Substitutions in a minibinder against a DUF2262 domain-containing protein

The target was a DUF2262 domain-containing protein from Planctomycetaceae.

Target sequence: MIDQDPTANLPLDEAFEKNGLQLRYPGFWQLEYTEEGETSSVTILTETTAFWMVSIVPGTATADEVLDAALESYQEEYDEFDVYERKMDKSNSWMTQELEVVCHDLITNVALNAIELEECSLFVLYQGEDADLDEKRSTFDVITGSLRVIPEEIGG

Starting binder sequence: LPGKVYKNVEEMIEDLEKFVVETNGKGFTPEALRAIFESKFSDKEKVQVIQAAWRSFAAHVVRRIQQ

Predicted structure:
């Protein structure tokens, strides 16, 4: 008998496709697509403090450069944080780095992810209060794994 | 945001979003999070505002990556 697993009960039953970016996500969560200047982003909102976001980073920035810039933004704004070792996932080539930020008795965990593609990079960020992110993390990882990019259609 | 009084959670979220854009991220501080925590909003409304605050900062992070 297979025991009930909270993450196994979150089907990715909705699909999103726009401007060359494809992903799947649980349909009872909200999805927002935004464009600011040349930046396109998809954000998936849960009922908790946790959320997931992907952005298309145009140009030639490396995964290291993307994560460096992201990390610097968090370190510039917050004074109390722990930064964990940056890793390259051997199975899927995503570069990942996690940090934990403490602010006014809240602990927010941030997962920074970047992958280099031919003409752009993808930046995935998911974040939430400690318990909220623990609950959603495995589903967020499956959403990240569902990402597909059609390079000729990005930006258009 | 610190020093302001909001009628409802939607008003605070809108102000947070504008402030992050207008200040290029500088208004997204521990003091802003304290204002949310100490507000009169319900626990459920506080969750919404906290998520919105962190989302607004994440959008700022994306803009910084592009600069």
């Amino acid at each position: 008998m297979i025991d009930q697993d909270p993450t196994a009960n979150l089907p990715l039953d909705e699909a999103f496709e726009k401007n060359g970016l494809q992903l799947r996500y649980p349909g009872f969560w909200q999805l927002e697509y935004t464009e600011e200047g040349e930046t396109s982003s998809v954000t998936i909102l849960t009922e908790t403090t946790a959320f997931w976001m992907v952005s298309i980073v145009p140009g030639t920035a490396t995964a290291d450069e993307v994560l460096d810039a992201a990390l610097e933004s968090y370190q510039e704004e917050y004074d109390e944080f722990d930064v964990y070792e940056r890793k390259m996932d051997k199975s899927n080539s995503w570069m990942t780095q996690e940090l934990e930020v403490v602010c006014h008795d809240l602990i927010t965990n941030v997962a920074l992810n970047a992958i280099e593609l031919e003409e752009c990079s993808l930046f995935v960020l998911y974040q939430g209060e400690d318990a909220d992110l623990d609950e959603k993390r495995s589903t967020f990882d499956v959403i990240t794994g569902s990402l597909r990019v059609i390079p000729e259609e990005i930006g258009g | 945001l610190p020093g302001k009084v909001y009628k409802n959670v939607e008003e605070m979220i809108e102000d947070l979003e504008k402030f992050v854009v207008e200040t290029n991220g500088k208004g997204f501080t521990p003091e802003a999070l304290r204002a949310i925590f100490e507000s009169k909003f319900s626990d459920k409304e506080k969750v919404q505002v906290i998520q919105a605050a962190w989302r607004s900062f994440a959008a700022h992070v994306v803009r910084r990556i592009q600069q």

All structures and outcomes reported here are computational predictions, and none was measured.

The first design, Q51T with V62T, ranked far worse than the starting binder. In binder helix 3, Q51 had hydrogen-bonded to the backbone of target T46, T48 and A50, whereas the shorter threonine only grazed target T49. Binder T62 gained a hydrogen bond to target S55 but gave up valine's hydrophobic contacts with M53 and F123. Either loss could have been responsible.

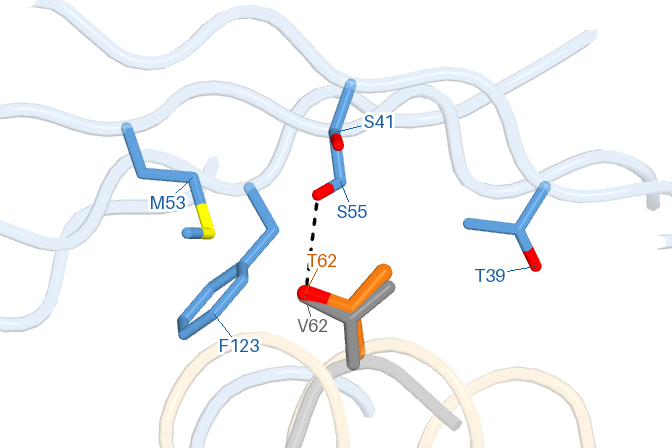
Binder V62T beside target T39, M53, S55 and F123, with the old side chain gray, the new one orange and target residues blue. The close-ups each come from a single predicted structure, whose polar contacts are dashed; the text follows the consensus of the predictions, so the two can differ.

K26Y with R55M scored level with the starting binder, which remained the incumbent. Binder loop position 26 only brushed target E77 with either side chain. Methionine at 55, in helix 3, kept arginine's packing against target L45 and F51 and added T43, suggesting that a long, uncharged chain could serve there.

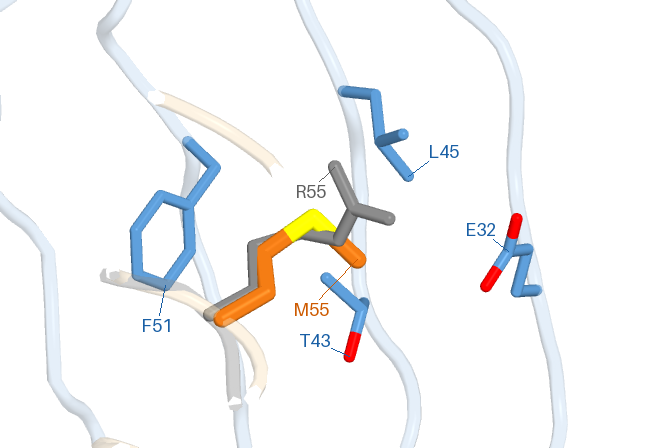
Binder R55M with target E32, T43, L45 and F51.

Q51K with F57K was predicted to bind more weakly. Binder K51 still bonded to the backbone of target T46 and T48 but lost A50, T49 and F51. In helix 3, F57 had lain against target Y74, E77 and Y78; lysine left Y78, forming a salt bridge with E77 and hydrogen bonds with S73. These polar gains apparently did not offset the losses.

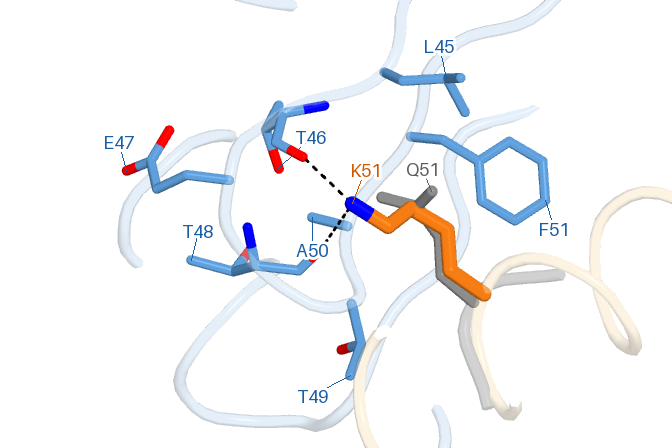
Binder Q51K with the target segment from L45 to F51.

Combining G25N and Q66L left the ranking essentially unchanged. Binder loop residue 25 went from skimming target E77 to having no stable contact. At the end of helix 3, L66 lost glutamine's hydrogen bond to target T39 but rested against T39 and V57, so that bond appeared dispensable.

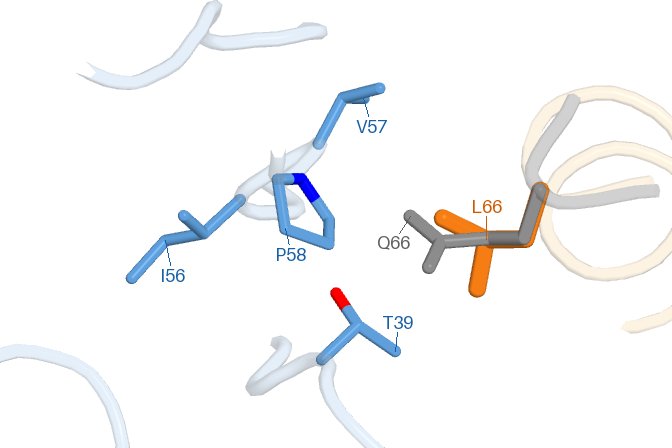
Binder Q66L with target T39, I56, V57 and P58.

The design carrying V47G and Q66A was, by the model, about as likely to bind as the incumbent. Glycine gave up most of the helix 3 valine's packing on target T48 and T49, and alanine scarcely reached target T39. New contacts elsewhere, including a salt bridge from binder R55 to target E32, may have compensated.

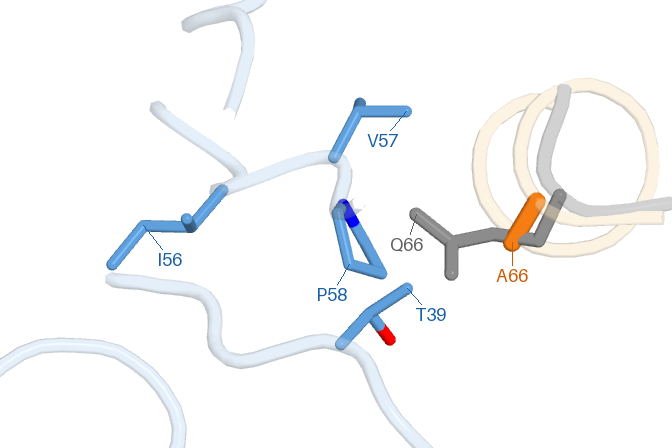
Binder Q66A with target T39, I56, V57 and P58.

F57Q with A58N was computed to be strongly unfavorable. Binder Q57 hydrogen-bonded to target Y78 but lost the ring's packing on Y74. Binder A58 had fitted against target F51 and M53; asparagine left M53, met L125 and bonded to Y74. Burying polar amides among these aromatic and hydrophobic residues probably cost more than the hydrogen bonds returned, although the substitutions were not separated.

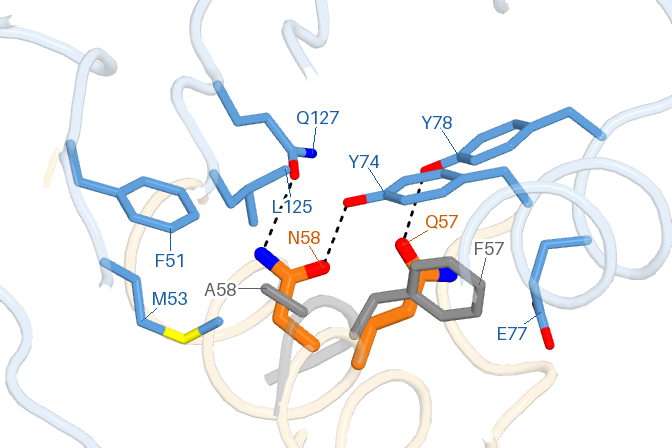
Binder F57Q and A58N with target F51, M53, Y74, E77, Y78 and L125.

F28M with Q66K made no appreciable difference to the ranking. In binder helix 2, methionine retained little of phenylalanine's contact with target Y78. Binder K66 lay along target T39 and P58 without the earlier hydrogen bond. Neither original side chain seemed essential.

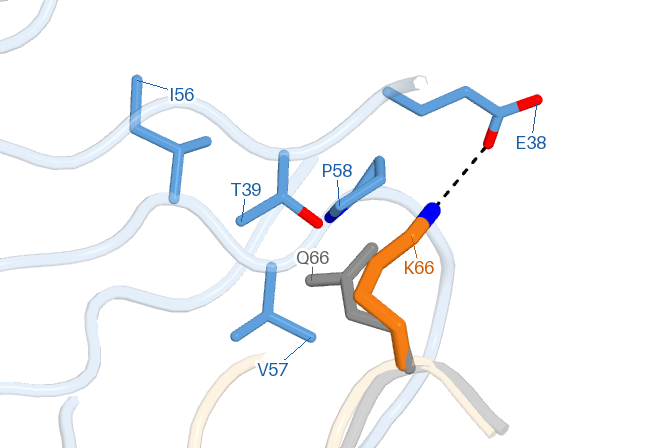
Binder Q66K with target E38, T39, V57 and P58.

F37Y with Q66G also scored on a par with the incumbent. Binder F37, in helix 2, had no persistent target contact, and tyrosine only just reached target L106. Glycine at 66 gave up target T39 altogether, further evidence that this position contributed little.

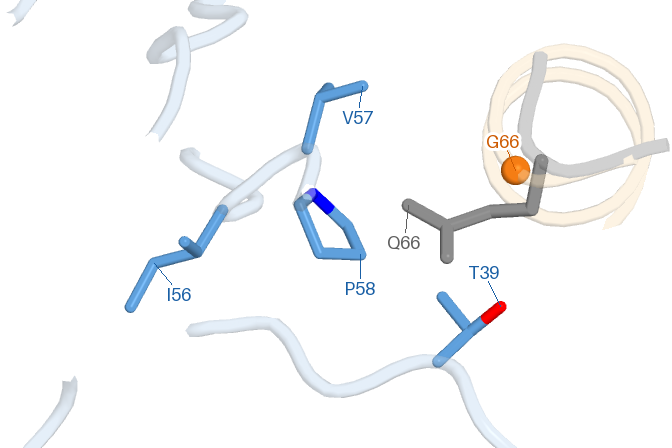
Binder Q66G with target T39, I56, V57 and P58.

Predicted binding was about the same after V47T and W54F. Binder T47, similar in shape to valine, stayed against target T48 and T49. In helix 3, F54 preserved tryptophan's contacts with target F51, T108 and Q127 and also met T49, L106 and G128. A smaller aromatic ring thus appeared adequate for this site.

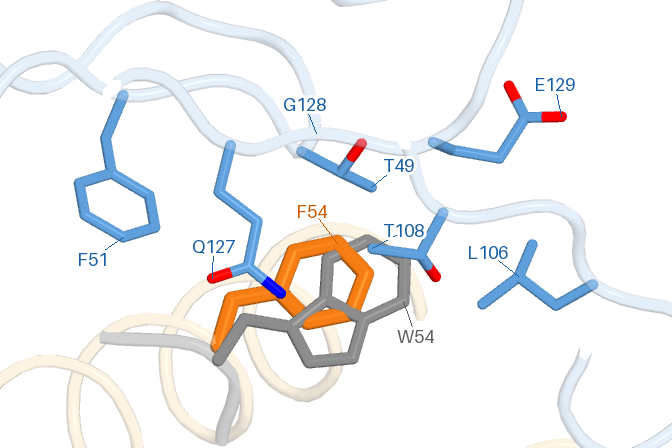
Binder W54F with target T49, F51, L106, T108, Q127 and G128.

Q51H with R55Y scored far below the incumbent. Of glutamine's backbone hydrogen bonds, binder H51 kept only that to target T48. Binder Y55 left target L45 and F51 for T34, T43 and M53, and binder V47 and I50 both lost their packing on target T49. The rigid rings may have fitted this region less well than the flexible chains they replaced.

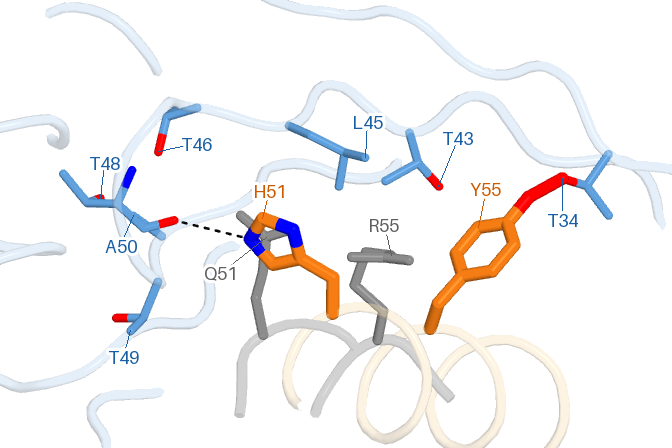
Binder Q51H and R55Y with target T34, T43, L45, T46, T48 and A50.

With F37M and Q51L, the model judged binding far less likely. The binder could not be placed reliably on the target, so no new contacts could be assigned. A leucine side chain cannot make glutamine's hydrogen bonds to the target backbone, a plausible cause, though a contribution from F37M was not excluded.

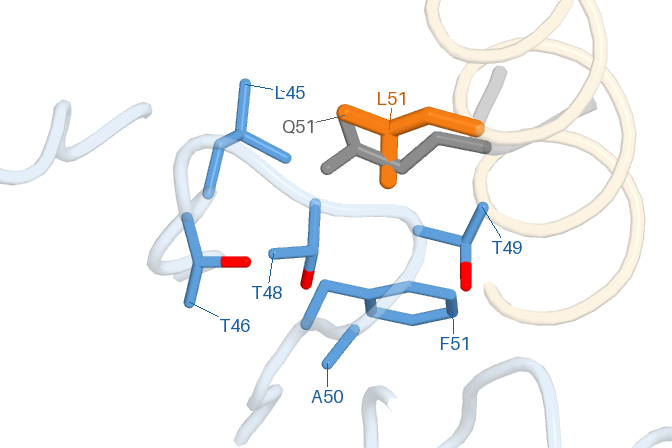
Binder Q51L with target T46, T48, T49, A50 and F51.

I50V with W54N was predicted to bind much more weakly. In binder helix 3, V50 kept isoleucine's contact with target T49 but lost L106. Binder N54 retained target F51 but no longer reached T108 or Q127, and binder Q51 lost its bond to target A50. Since phenylalanine had been tolerated at 54, a small polar residue probably left that site underfilled.

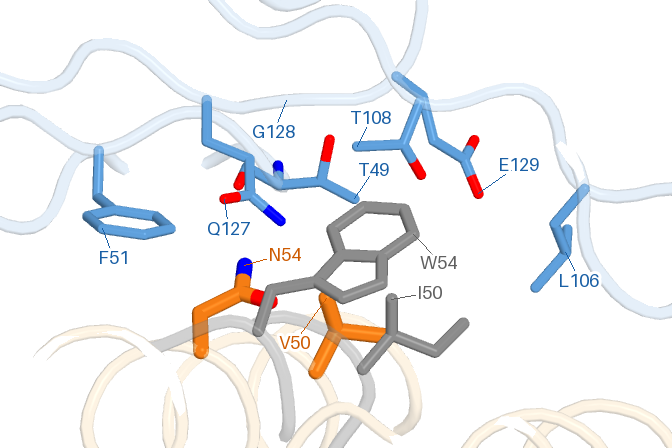
Binder I50V and W54N with target T49, F51, L106, T108 and Q127.

R34H with I50V ranked far better and became the incumbent. Binder residue 34, in helix 2, only grazed target H104 before and after, while valine loosened the packing on target T49 and L106. These local contacts did not explain the gain. Elsewhere, the backbone of binder G27, F28 and T29 formed hydrogen bonds to target E77, and binder F57 left target Y78. The binder may have settled so that the acidic E77 could cap the start of helix 2, but neither substitution could be credited alone.

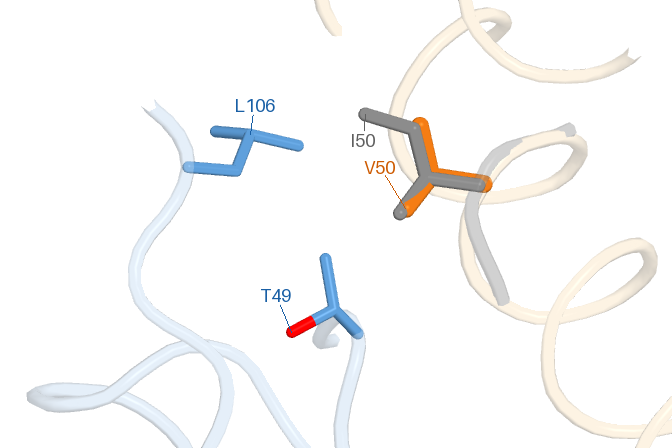
Binder I50V with target T49 and L106.

On this new background, K26W with I65L was computed to be highly unfavorable. Binder K26 had formed a salt bridge with target E76 in the incumbent, whereas tryptophan found no lasting partner. In helix 3, L65 exchanged target V66 for A69 while keeping V57, A70 and F123. The backbone bonds from binder residues 27 to 29 to target E77 disappeared. Although K26Y had been tolerated earlier, lysine may have come to matter once the loop was engaged.

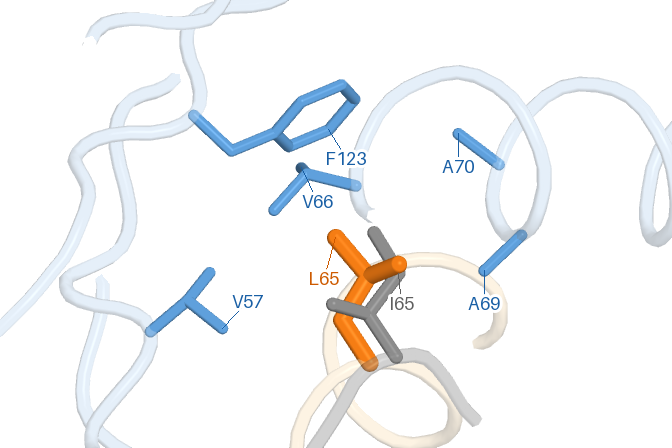
Binder I65L with target V57, V66, A69, A70 and F123.

R55M with V61I ranked far worse than the incumbent. Binder M55 again lay against target T43, L45 and F51. In helix 3, I61 added target F123 to valine's contacts with A70, S73 and Y74, but binder I65 lost target A70 and binder Q66 lost a bond to the backbone of target I56. Crowding by the larger isoleucine was a possible cause, since R55M had been tolerated before, albeit on another background.

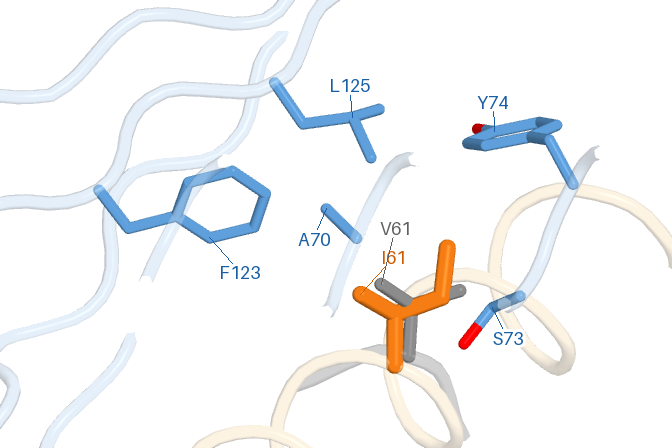
Binder V61I with target A70, S73, Y74, F123 and L125.

T29I with Q66A was predicted to bind more tightly, and both substitutions were carried forward. Near the start of binder helix 2, I29 gave up threonine's side-chain hydrogen bond to target E77, kept the backbone bond and the packing on E77 and Y78, and reached C103. Binder A66 shed most of glutamine's contacts, while binder R55 gained a salt bridge with target E32. Given the earlier tolerance at 66, added hydrophobic packing at 29 was the likelier explanation, though it was not tested alone.

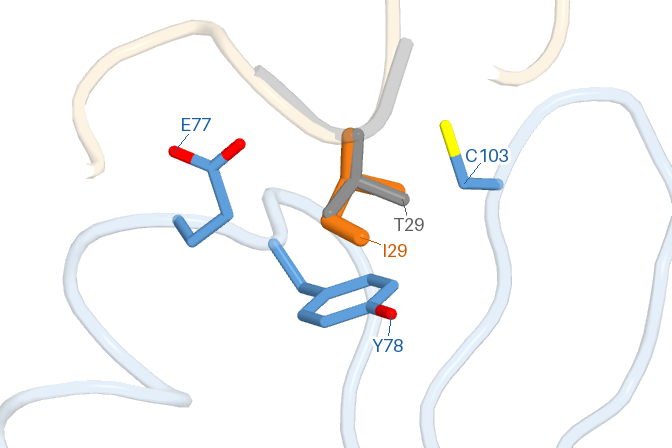
Binder T29I with target E77, Y78 and C103.

V50I with W54F scored about the same as the new incumbent and was not retained. Restoring binder I50 recovered packing on target T49. Binder F54 held target F51, T108 and Q127 but lacked the tryptophan's contacts with T49, L106, G128 and E129. The larger residue at 50 may have balanced the smaller ring, or both changes may have mattered little.

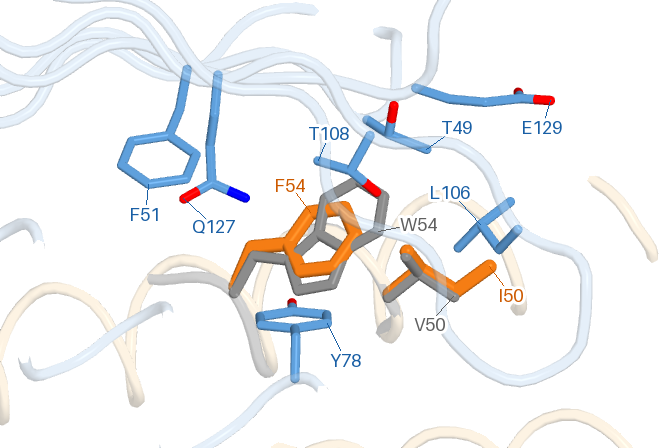
Binder V50I and W54F with target T49, F51, L106, T108, Q127 and E129.

The best design overall carried T29I, R34H, I50V and Q66A. It ranked far better than the starting binder, and its interface was predicted with confidence.

Final binder sequence: LPGKVYKNVEEMIEDLEKFVVETNGKGFIPEALHAIFESKFSDKEKVQVVQAAWRSFAAHVVRRIAQ

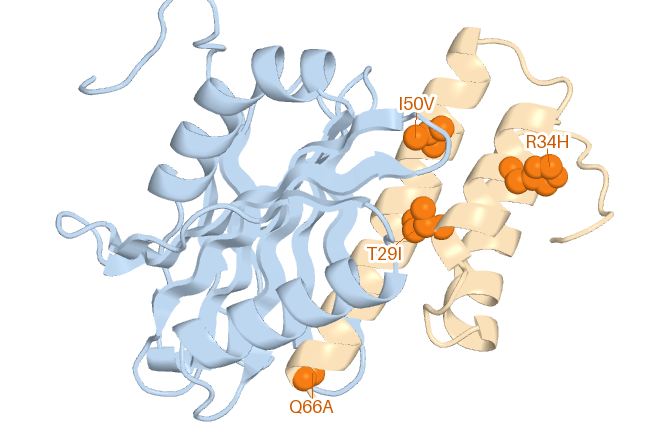
The final complex, with the target pale blue, the binder pale orange and side chains that differ from the start as orange spheres.

Taken together, the predictions favored an interface carried by binder helix 3. They preferred glutamine at 51, bonded to the backbone of target T46, T48 and A50, and an aromatic ring at 54 against target F51, T108 and Q127. Binder F57, A58, V61, V62 and I65 supplied a closely fitted nonpolar face over target M53, V57, A70, Y74 and F123, flanked by salt bridges from binder R55, R63 and R64 to target glutamates. The best-ranked designs also presented the backbone of binder residues 27 to 29 to target E77, with the top one extending hydrophobic I29 to target C103. Binder positions 47 and 66 tolerated varied side chains.

Because substitutions came in pairs, the changes to avoid remained inferences. The predictions disfavored designs that replaced binder Q51, put polar residues at 54, 57, 58 or 62, placed tyrosine at 55, enlarged V61, or altered K26 and I65 together once the loop had engaged target E77.